Editing an antibody Fv against the bacterial UPF0235 protein E6K30_02105

The starting design was an antibody Fv whose heavy chain (HC) and light chain (LC) sat across a short loop between helices of the target, the bacterial UPF0235 protein E6K30_02105. Every structure and binding effect described here was computed, not measured.

Target: MSGPPRFIEVKVRPGSRESALRQDASGAWSAELRSPPADGKANAELIGLVAKRFGCPKAAISIKRGASSRLKLLQIESP

Starting design: VH: QVQLVQSGAEVKKPGASVKVSCKASGYTSDLPGAHWVRQAPGQGLEWMGYINAEYGLIKYNEKFRGKATMTSDTSASTAYMELSSLRSDDTAVYYCARMTYSILGFLYWGQGTTVTVSS VL: DIVMTQSPSTLSASVGDRVTITCKASQDVYEDVAWYQQKPGKAPKLLISDASTLQSGVPSRFSGSGSGTEFTLTISSLQPDDFATYFCQQLWAWPLTFGQGTKLEIK

Here is the predicted structure of the unmutated complex.
């Protein structure tokens, strides 16, 4: 059975040494991104990390709020 | 080391239902959800859907909505697909498949379950 | 739905030949393409991920290339074990879709 779209909030650290998505014990998401915060590369890297974690294609992941912010709201498309 | 073991071949009459299972063995707790793929005799591969019970994600190929119902039992590391109102053109091999968190592609495949629908 | 069109549908070749199979996507799928080998009665085997990343245990005579809408699988020197059916797949967007397949036959 299909449910409504899933949303997650992710705290992002661009310009990091690693590219990793983590979830802590409280359920909060954070991401380290190698890409700089500008030019859309950090957003593309984040979408890739989220896609891999959830097993979804990248086209199913979109940034709905916070494109220029360190706290981003991502939508994971569900049917 | 990861293995996907599917339930055995089924012969069904038109109008019946069948439930195919796919049990993951080995180290399995860290894989994304399960995909289902069908292959009719002598034909290509057709993606049917994806289920990730951990995150409540279910996506059907619209061609199979209403025909296929995917579920899972996380305590048994088993994914299921039920096919309803079977017709002769549902005769196919049905595979389960899974990716890993690092590889964009179906690295693990079940051995396939042959479903034959004949009157 | 993103259509993946493989060519050729059937390819006859001899051991030692260089073989190229192409796959065209109906829209940009970036690098999100995988290639599979399937022998009769067996499940598909992943050869290539991310358009060009060779999977562990796959012989180095296999290579993949392409991005966007055009992709190729190349076997540099065909071996007897390579006679099989090959499929491309896009993993960019739902529904995931496969090419129609290329049957590689011994000449």

Numbering runs sequentially along each chain; residues without an HC or LC label are the target's. HC Tyr50, HC Asn52, HC Tyr55 and HC Leu57 surrounded Phe54, while HC Tyr101 lay against Arg53. LC Asp32 formed a salt bridge with Lys58, and LC Trp92 and LC Trp94 covered the stretch from Cys56 to Ala59.

Step 1 put phenylalanine in place of HC Asn52, and the target was predicted to be held more tightly. Asparagine had hydrogen-bonded to the backbone of Phe54, whereas the new ring packed against that residue, plausibly a good nonpolar match. This became the current lead.

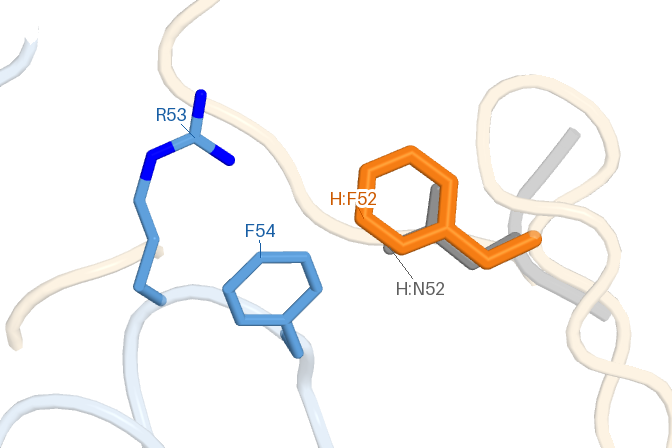
Phenylalanine (orange) in place of HC Asn52 (gray), with target Arg53 and Phe54 (blue). These views use one predicted model apiece and draw its polar contacts as dashes; the text goes by what most predictions agree on, which may be fewer bonds.

In step 2, arginine in place of HC Asp30 boosted predicted binding and was kept. Neither residue touched the target steadily, so the charge reversal probably acted indirectly. Elsewhere, HC Pro32 gained packing against Phe54, and hydrogen bonds formed from HC His35 to the Gly55 backbone and from HC Tyr55 to Gln23.

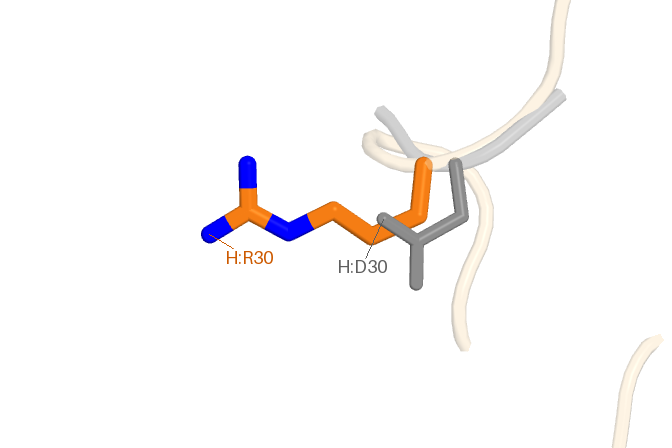
Arginine in place of HC Asp30, with no target residue near enough to draw.

Step 3, glycine in place of HC Pro32, sent computed binding down against the current lead. Proline had rested on Phe54 and Gly55; glycine only grazed them and Arg53, and the hydrogen bond from HC Tyr101 to Arg53 disappeared. The ring probably supplied both contact surface and loop stiffness.

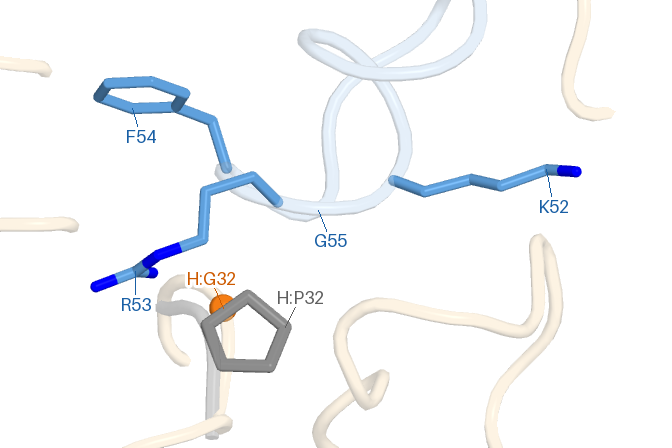
Glycine in place of HC Pro32, with target Lys52 through Gly55.

With asparagine back in place of HC Phe52 in step 4, the modelled complex was about as stable as before. The backbone hydrogen bond to Phe54 returned, while those to Gln23 and Arg53 were lost elsewhere. Phenylalanine stayed, though its advantage apparently depended on context, since it was not evident alongside HC Arg30.

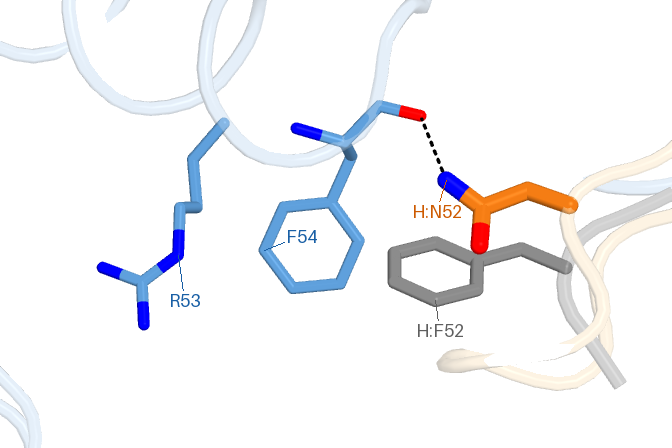
Asparagine in place of HC Phe52, with target Arg53 and Phe54.

Step 5 put proline in place of HC Ile58, and the predicted hold was far weaker. Isoleucine had merely brushed Ser2 and Gly3, yet the variant could not be placed reliably on the target. Proline restricts the backbone and lacks an amide hydrogen, so it may have distorted the segment carrying HC Leu57.

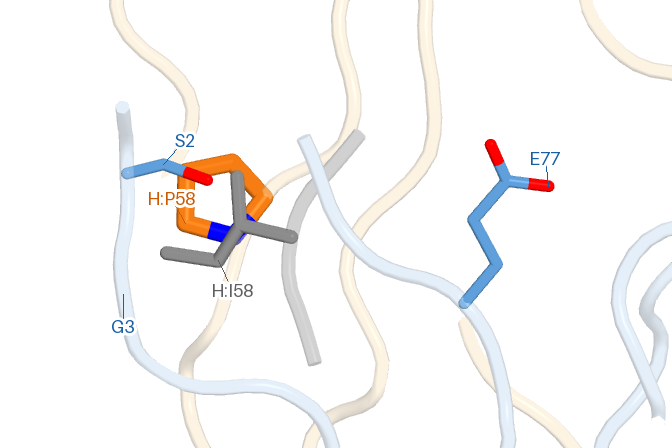
Proline in place of HC Ile58, with target Ser2, Gly3 and Glu77.

In step 6, isoleucine in place of LC Trp92 reduced predicted binding. Isoleucine made backbone hydrogen bonds with Lys58 and Ala59 and still leaned on Lys58, but lost tryptophan's packing against Ala59. HC contacts with Ala51, Phe54 and Gly55 also went, suggesting that the broad ring helped seat the whole Fv.

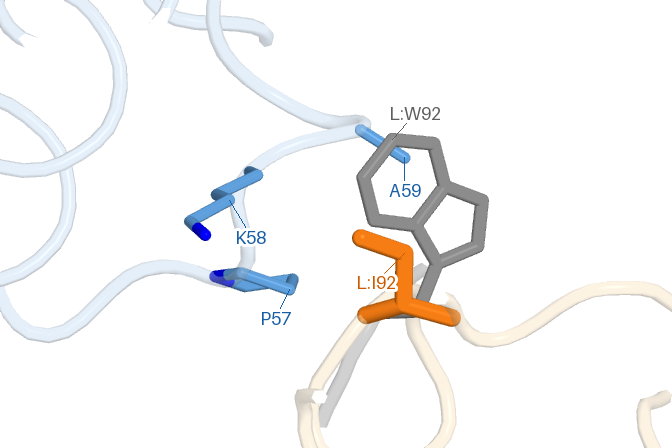
Isoleucine in place of LC Trp92, with target Pro57, Lys58 and Ala59.

Step 7, glycine in place of HC Tyr50, took computed binding far below the current lead. Tyrosine had hydrogen-bonded to the Phe54 backbone, and without it no dependable binding arrangement emerged. Losing that bond and the ring's bulk could both have mattered.

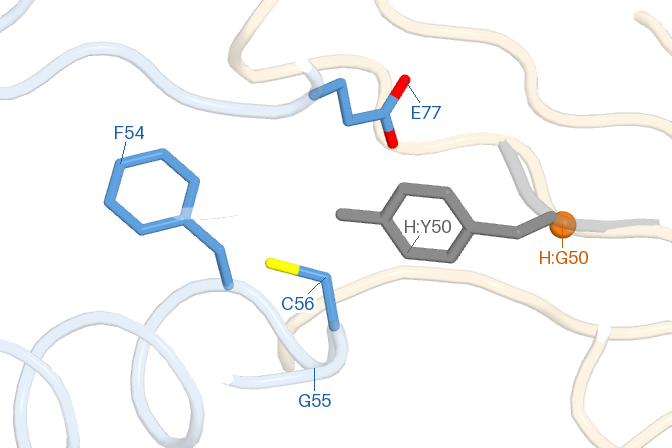
Glycine in place of HC Tyr50, overlaid on the earlier pose, with target Phe54, Gly55, Cys56 and Glu77.

With alanine in place of HC Ser102 in step 8, the complex was expected to be about equally stable. Both residues only skimmed Lys52, so the hydroxyl seemed dispensable. New contacts from HC Leu104 to Lys58 and LC Trp94 to Glu77 brought no clear benefit, and serine stayed.

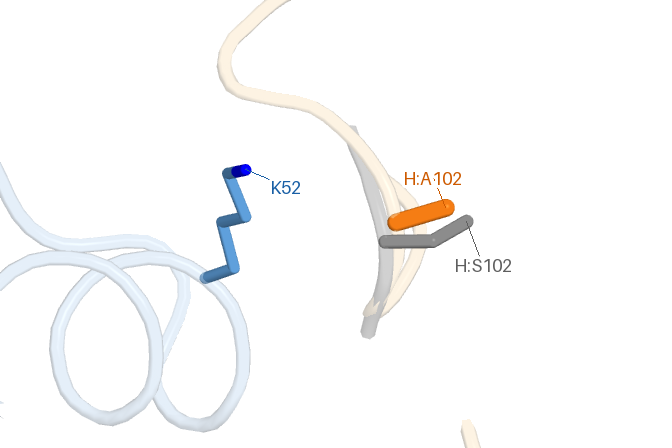
Alanine in place of HC Ser102, with target Lys52.

Step 9 put glycine in place of HC Leu57, and the target was predicted to be held far more weakly. Leucine had nestled among Arg6, Phe54 and Ile76. Glycine had no side chain to fill that space, and the binder's position became uncertain.

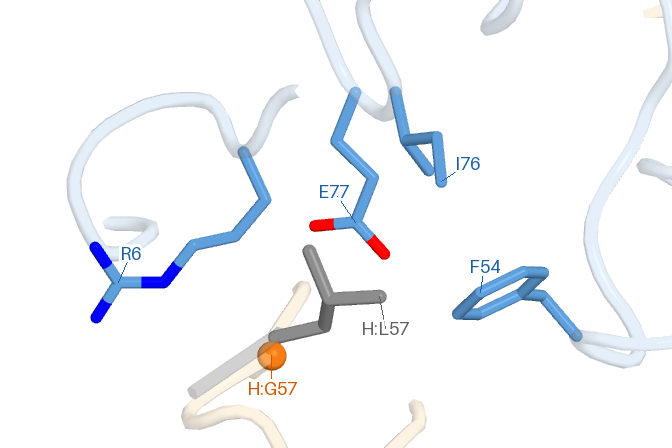
Glycine in place of HC Leu57, overlaid on the earlier pose, with target Arg6, Phe54, Ile76 and Glu77.

In step 10, asparagine in place of HC Leu57 sharply reduced predicted binding. Similar in size but polar, it left leucine's partners for Pro4, and HC packing against Ala51, Phe54 and Gly55 was lost elsewhere. Together with the glycine result, this suggested that the site needed nonpolar bulk.

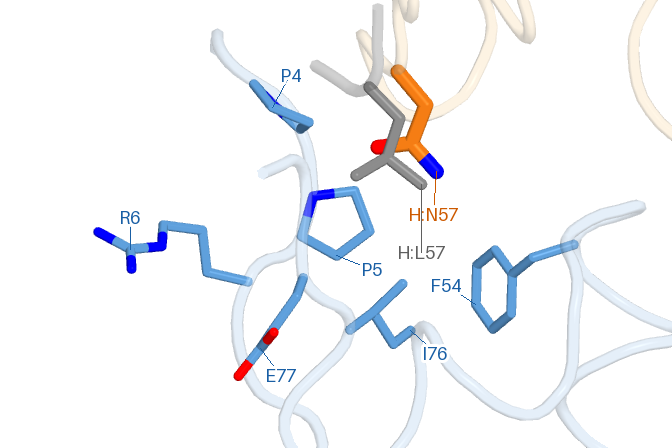
Asparagine in place of HC Leu57, with target residues including Pro4, Arg6, Phe54 and Ile76.

Step 11, aspartate in place of HC Gly56, left computed binding roughly level with the current lead. Glycine had grazed Pro4, and aspartate grazed Gly3 and Pro4. This edge of the interface apparently had room for a charge but little use for one, and glycine remained.

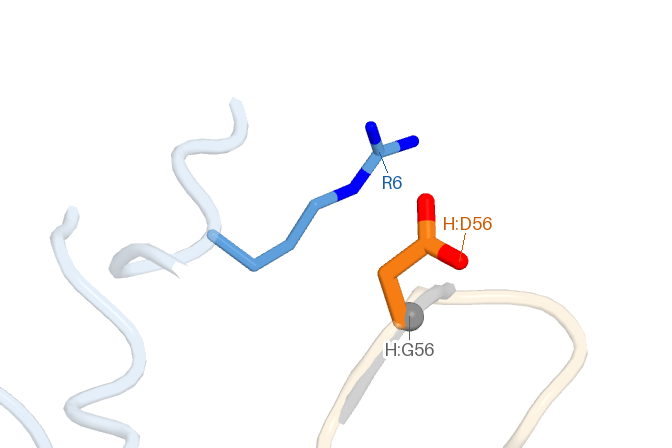
Aspartate in place of HC Gly56, with target Arg6.

With tryptophan in place of LC Asp50 in step 12, the modelled complex was far less stable. Aspartate had lightly touched Lys52, whereas tryptophan met Arg6 in a different binding orientation. The large ring may not have fitted the original arrangement, and removing a negative charge near lysine may have added to the cost.

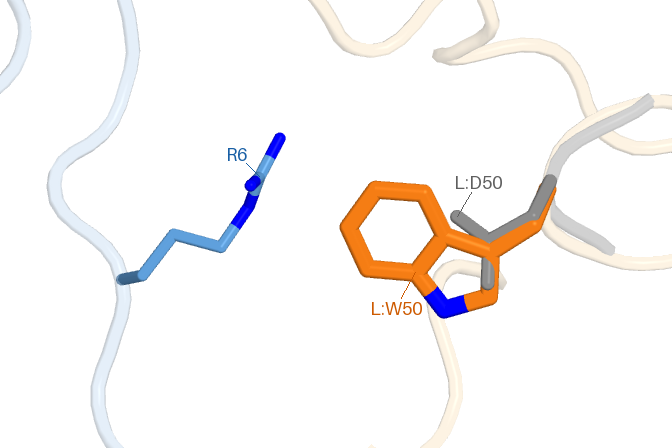
Tryptophan in place of LC Asp50, with the old binder overlaid on the new pose and target Arg6 drawn.

Step 13 put tyrosine in place of LC Ala93, and the predicted hold weakened greatly. Alanine had only just reached Pro57 and Ala59. Tyrosine packed against Ala59, but HC Tyr55 lost its bond to Gln23 and HC Leu104 its packing on Ala51, so the added bulk perhaps disturbed the wider fit.

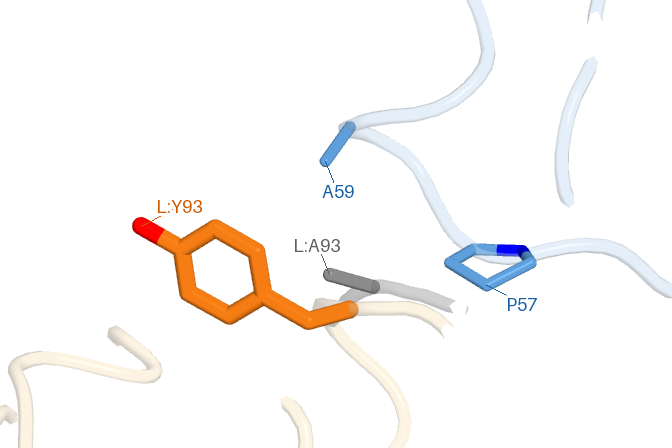
Tyrosine in place of LC Ala93, with target Pro57 and Ala59.

In step 14, tyrosine in place of HC Pro32 greatly reduced predicted binding. Proline's fit against Phe54 and Gly55 gave way to an unreliable placement. Since glycine had also fared worse, the site seemed to suit a compact, rigid residue.

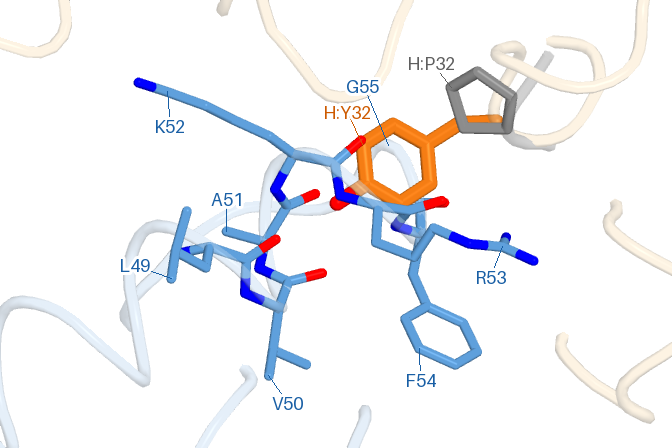
Tyrosine in place of HC Pro32, overlaid on the earlier pose, with target Leu49 through Gly55.

Step 15, methionine in place of LC Trp92, dropped computed binding far below the current lead. Methionine made backbone hydrogen bonds with Lys58 and Ala59 but packed against neither. HC contacts with Gln23, Phe54 and Gly55 vanished, and a new salt bridge from LC Asp50 to Lys52 did not compensate. A flexible chain seemingly could not replace the flat ring.

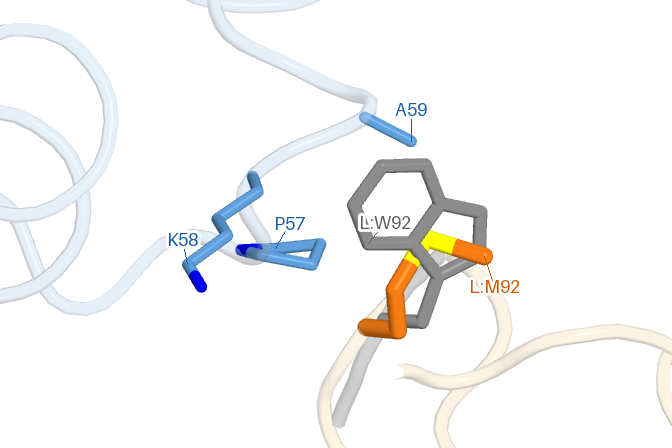
Methionine in place of LC Trp92, with target Pro57, Lys58 and Ala59.

With phenylalanine in place of HC Met99 in step 16, the complex was predicted to be more stable, and this became the current lead. Methionine had lain against Gly55; phenylalanine covered Cys56 too. Glycine leaves its backbone accessible, which may suit a flat ring. HC Pro32 gained packing on Arg53 and HC Tyr50 on Phe54, although HC Leu104 left Ala51.

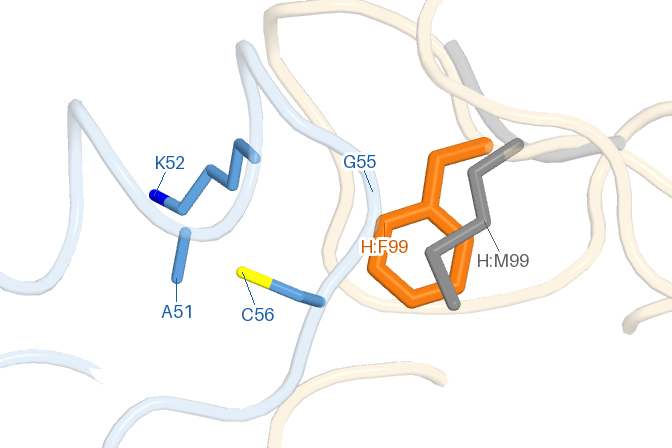
Phenylalanine in place of HC Met99, with target Ala51, Lys52, Gly55 and Cys56.

Step 17 put serine in place of LC Asp32, and the target was expected to be held far more weakly. Aspartate had packed against Lys58 and paired with its charge. Neutral serine made no lasting contact and the binder sat differently, suggesting that the salt bridge helped fix its orientation.

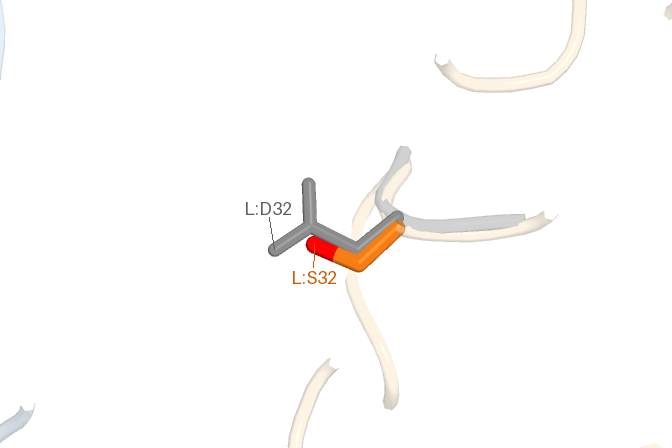
Serine in place of LC Asp32, with the old binder overlaid on the new pose and no target residue near enough to draw.

The best design came from step 16. It carried HC Arg30, HC Phe52 and HC Phe99, had a confidently modelled interface, and was predicted to bind far better than the start.

Final design: VH: QVQLVQSGAEVKKPGASVKVSCKASGYTSRLPGAHWVRQAPGQGLEWMGYIFAEYGLIKYNEKFRGKATMTSDTSASTAYMELSSLRSDDTAVYYCARFTYSILGFLYWGQGTTVTVSS VL: DIVMTQSPSTLSASVGDRVTITCKASQDVYEDVAWYQQKPGKAPKLLISDASTLQSGVPSRFSGSGSGTEFTLTISSLQPDDFATYFCQQLWAWPLTFGQGTKLEIK

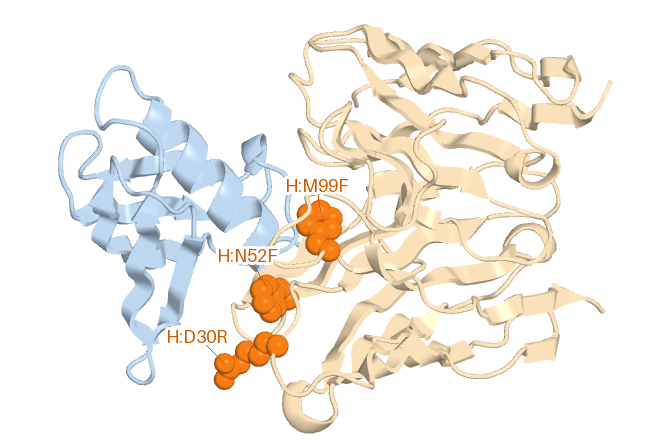
The final complex, with the target pale blue, the binder pale orange and the changed side chains as orange spheres.

Overall, the predictions favored enclosing Phe54 and its neighbors with compact HC Pro32, nonpolar HC Leu57 and aromatic HC Tyr50 and HC Phe99. HC Arg30 seemed to help indirectly, and the preference for HC Phe52 depended on context. Around Lys58 and Ala59, they favored the negative charge of LC Asp32 and the broad ring of LC Trp92. HC Tyr55, HC Tyr101 and LC Trp94 also lined the interface but were never varied. The predictions argued against stripping the side chains of HC Tyr50 or HC Leu57, making the latter polar, putting proline in place of HC Ile58, or putting large aromatics in place of HC Pro32, LC Asp50 or LC Ala93.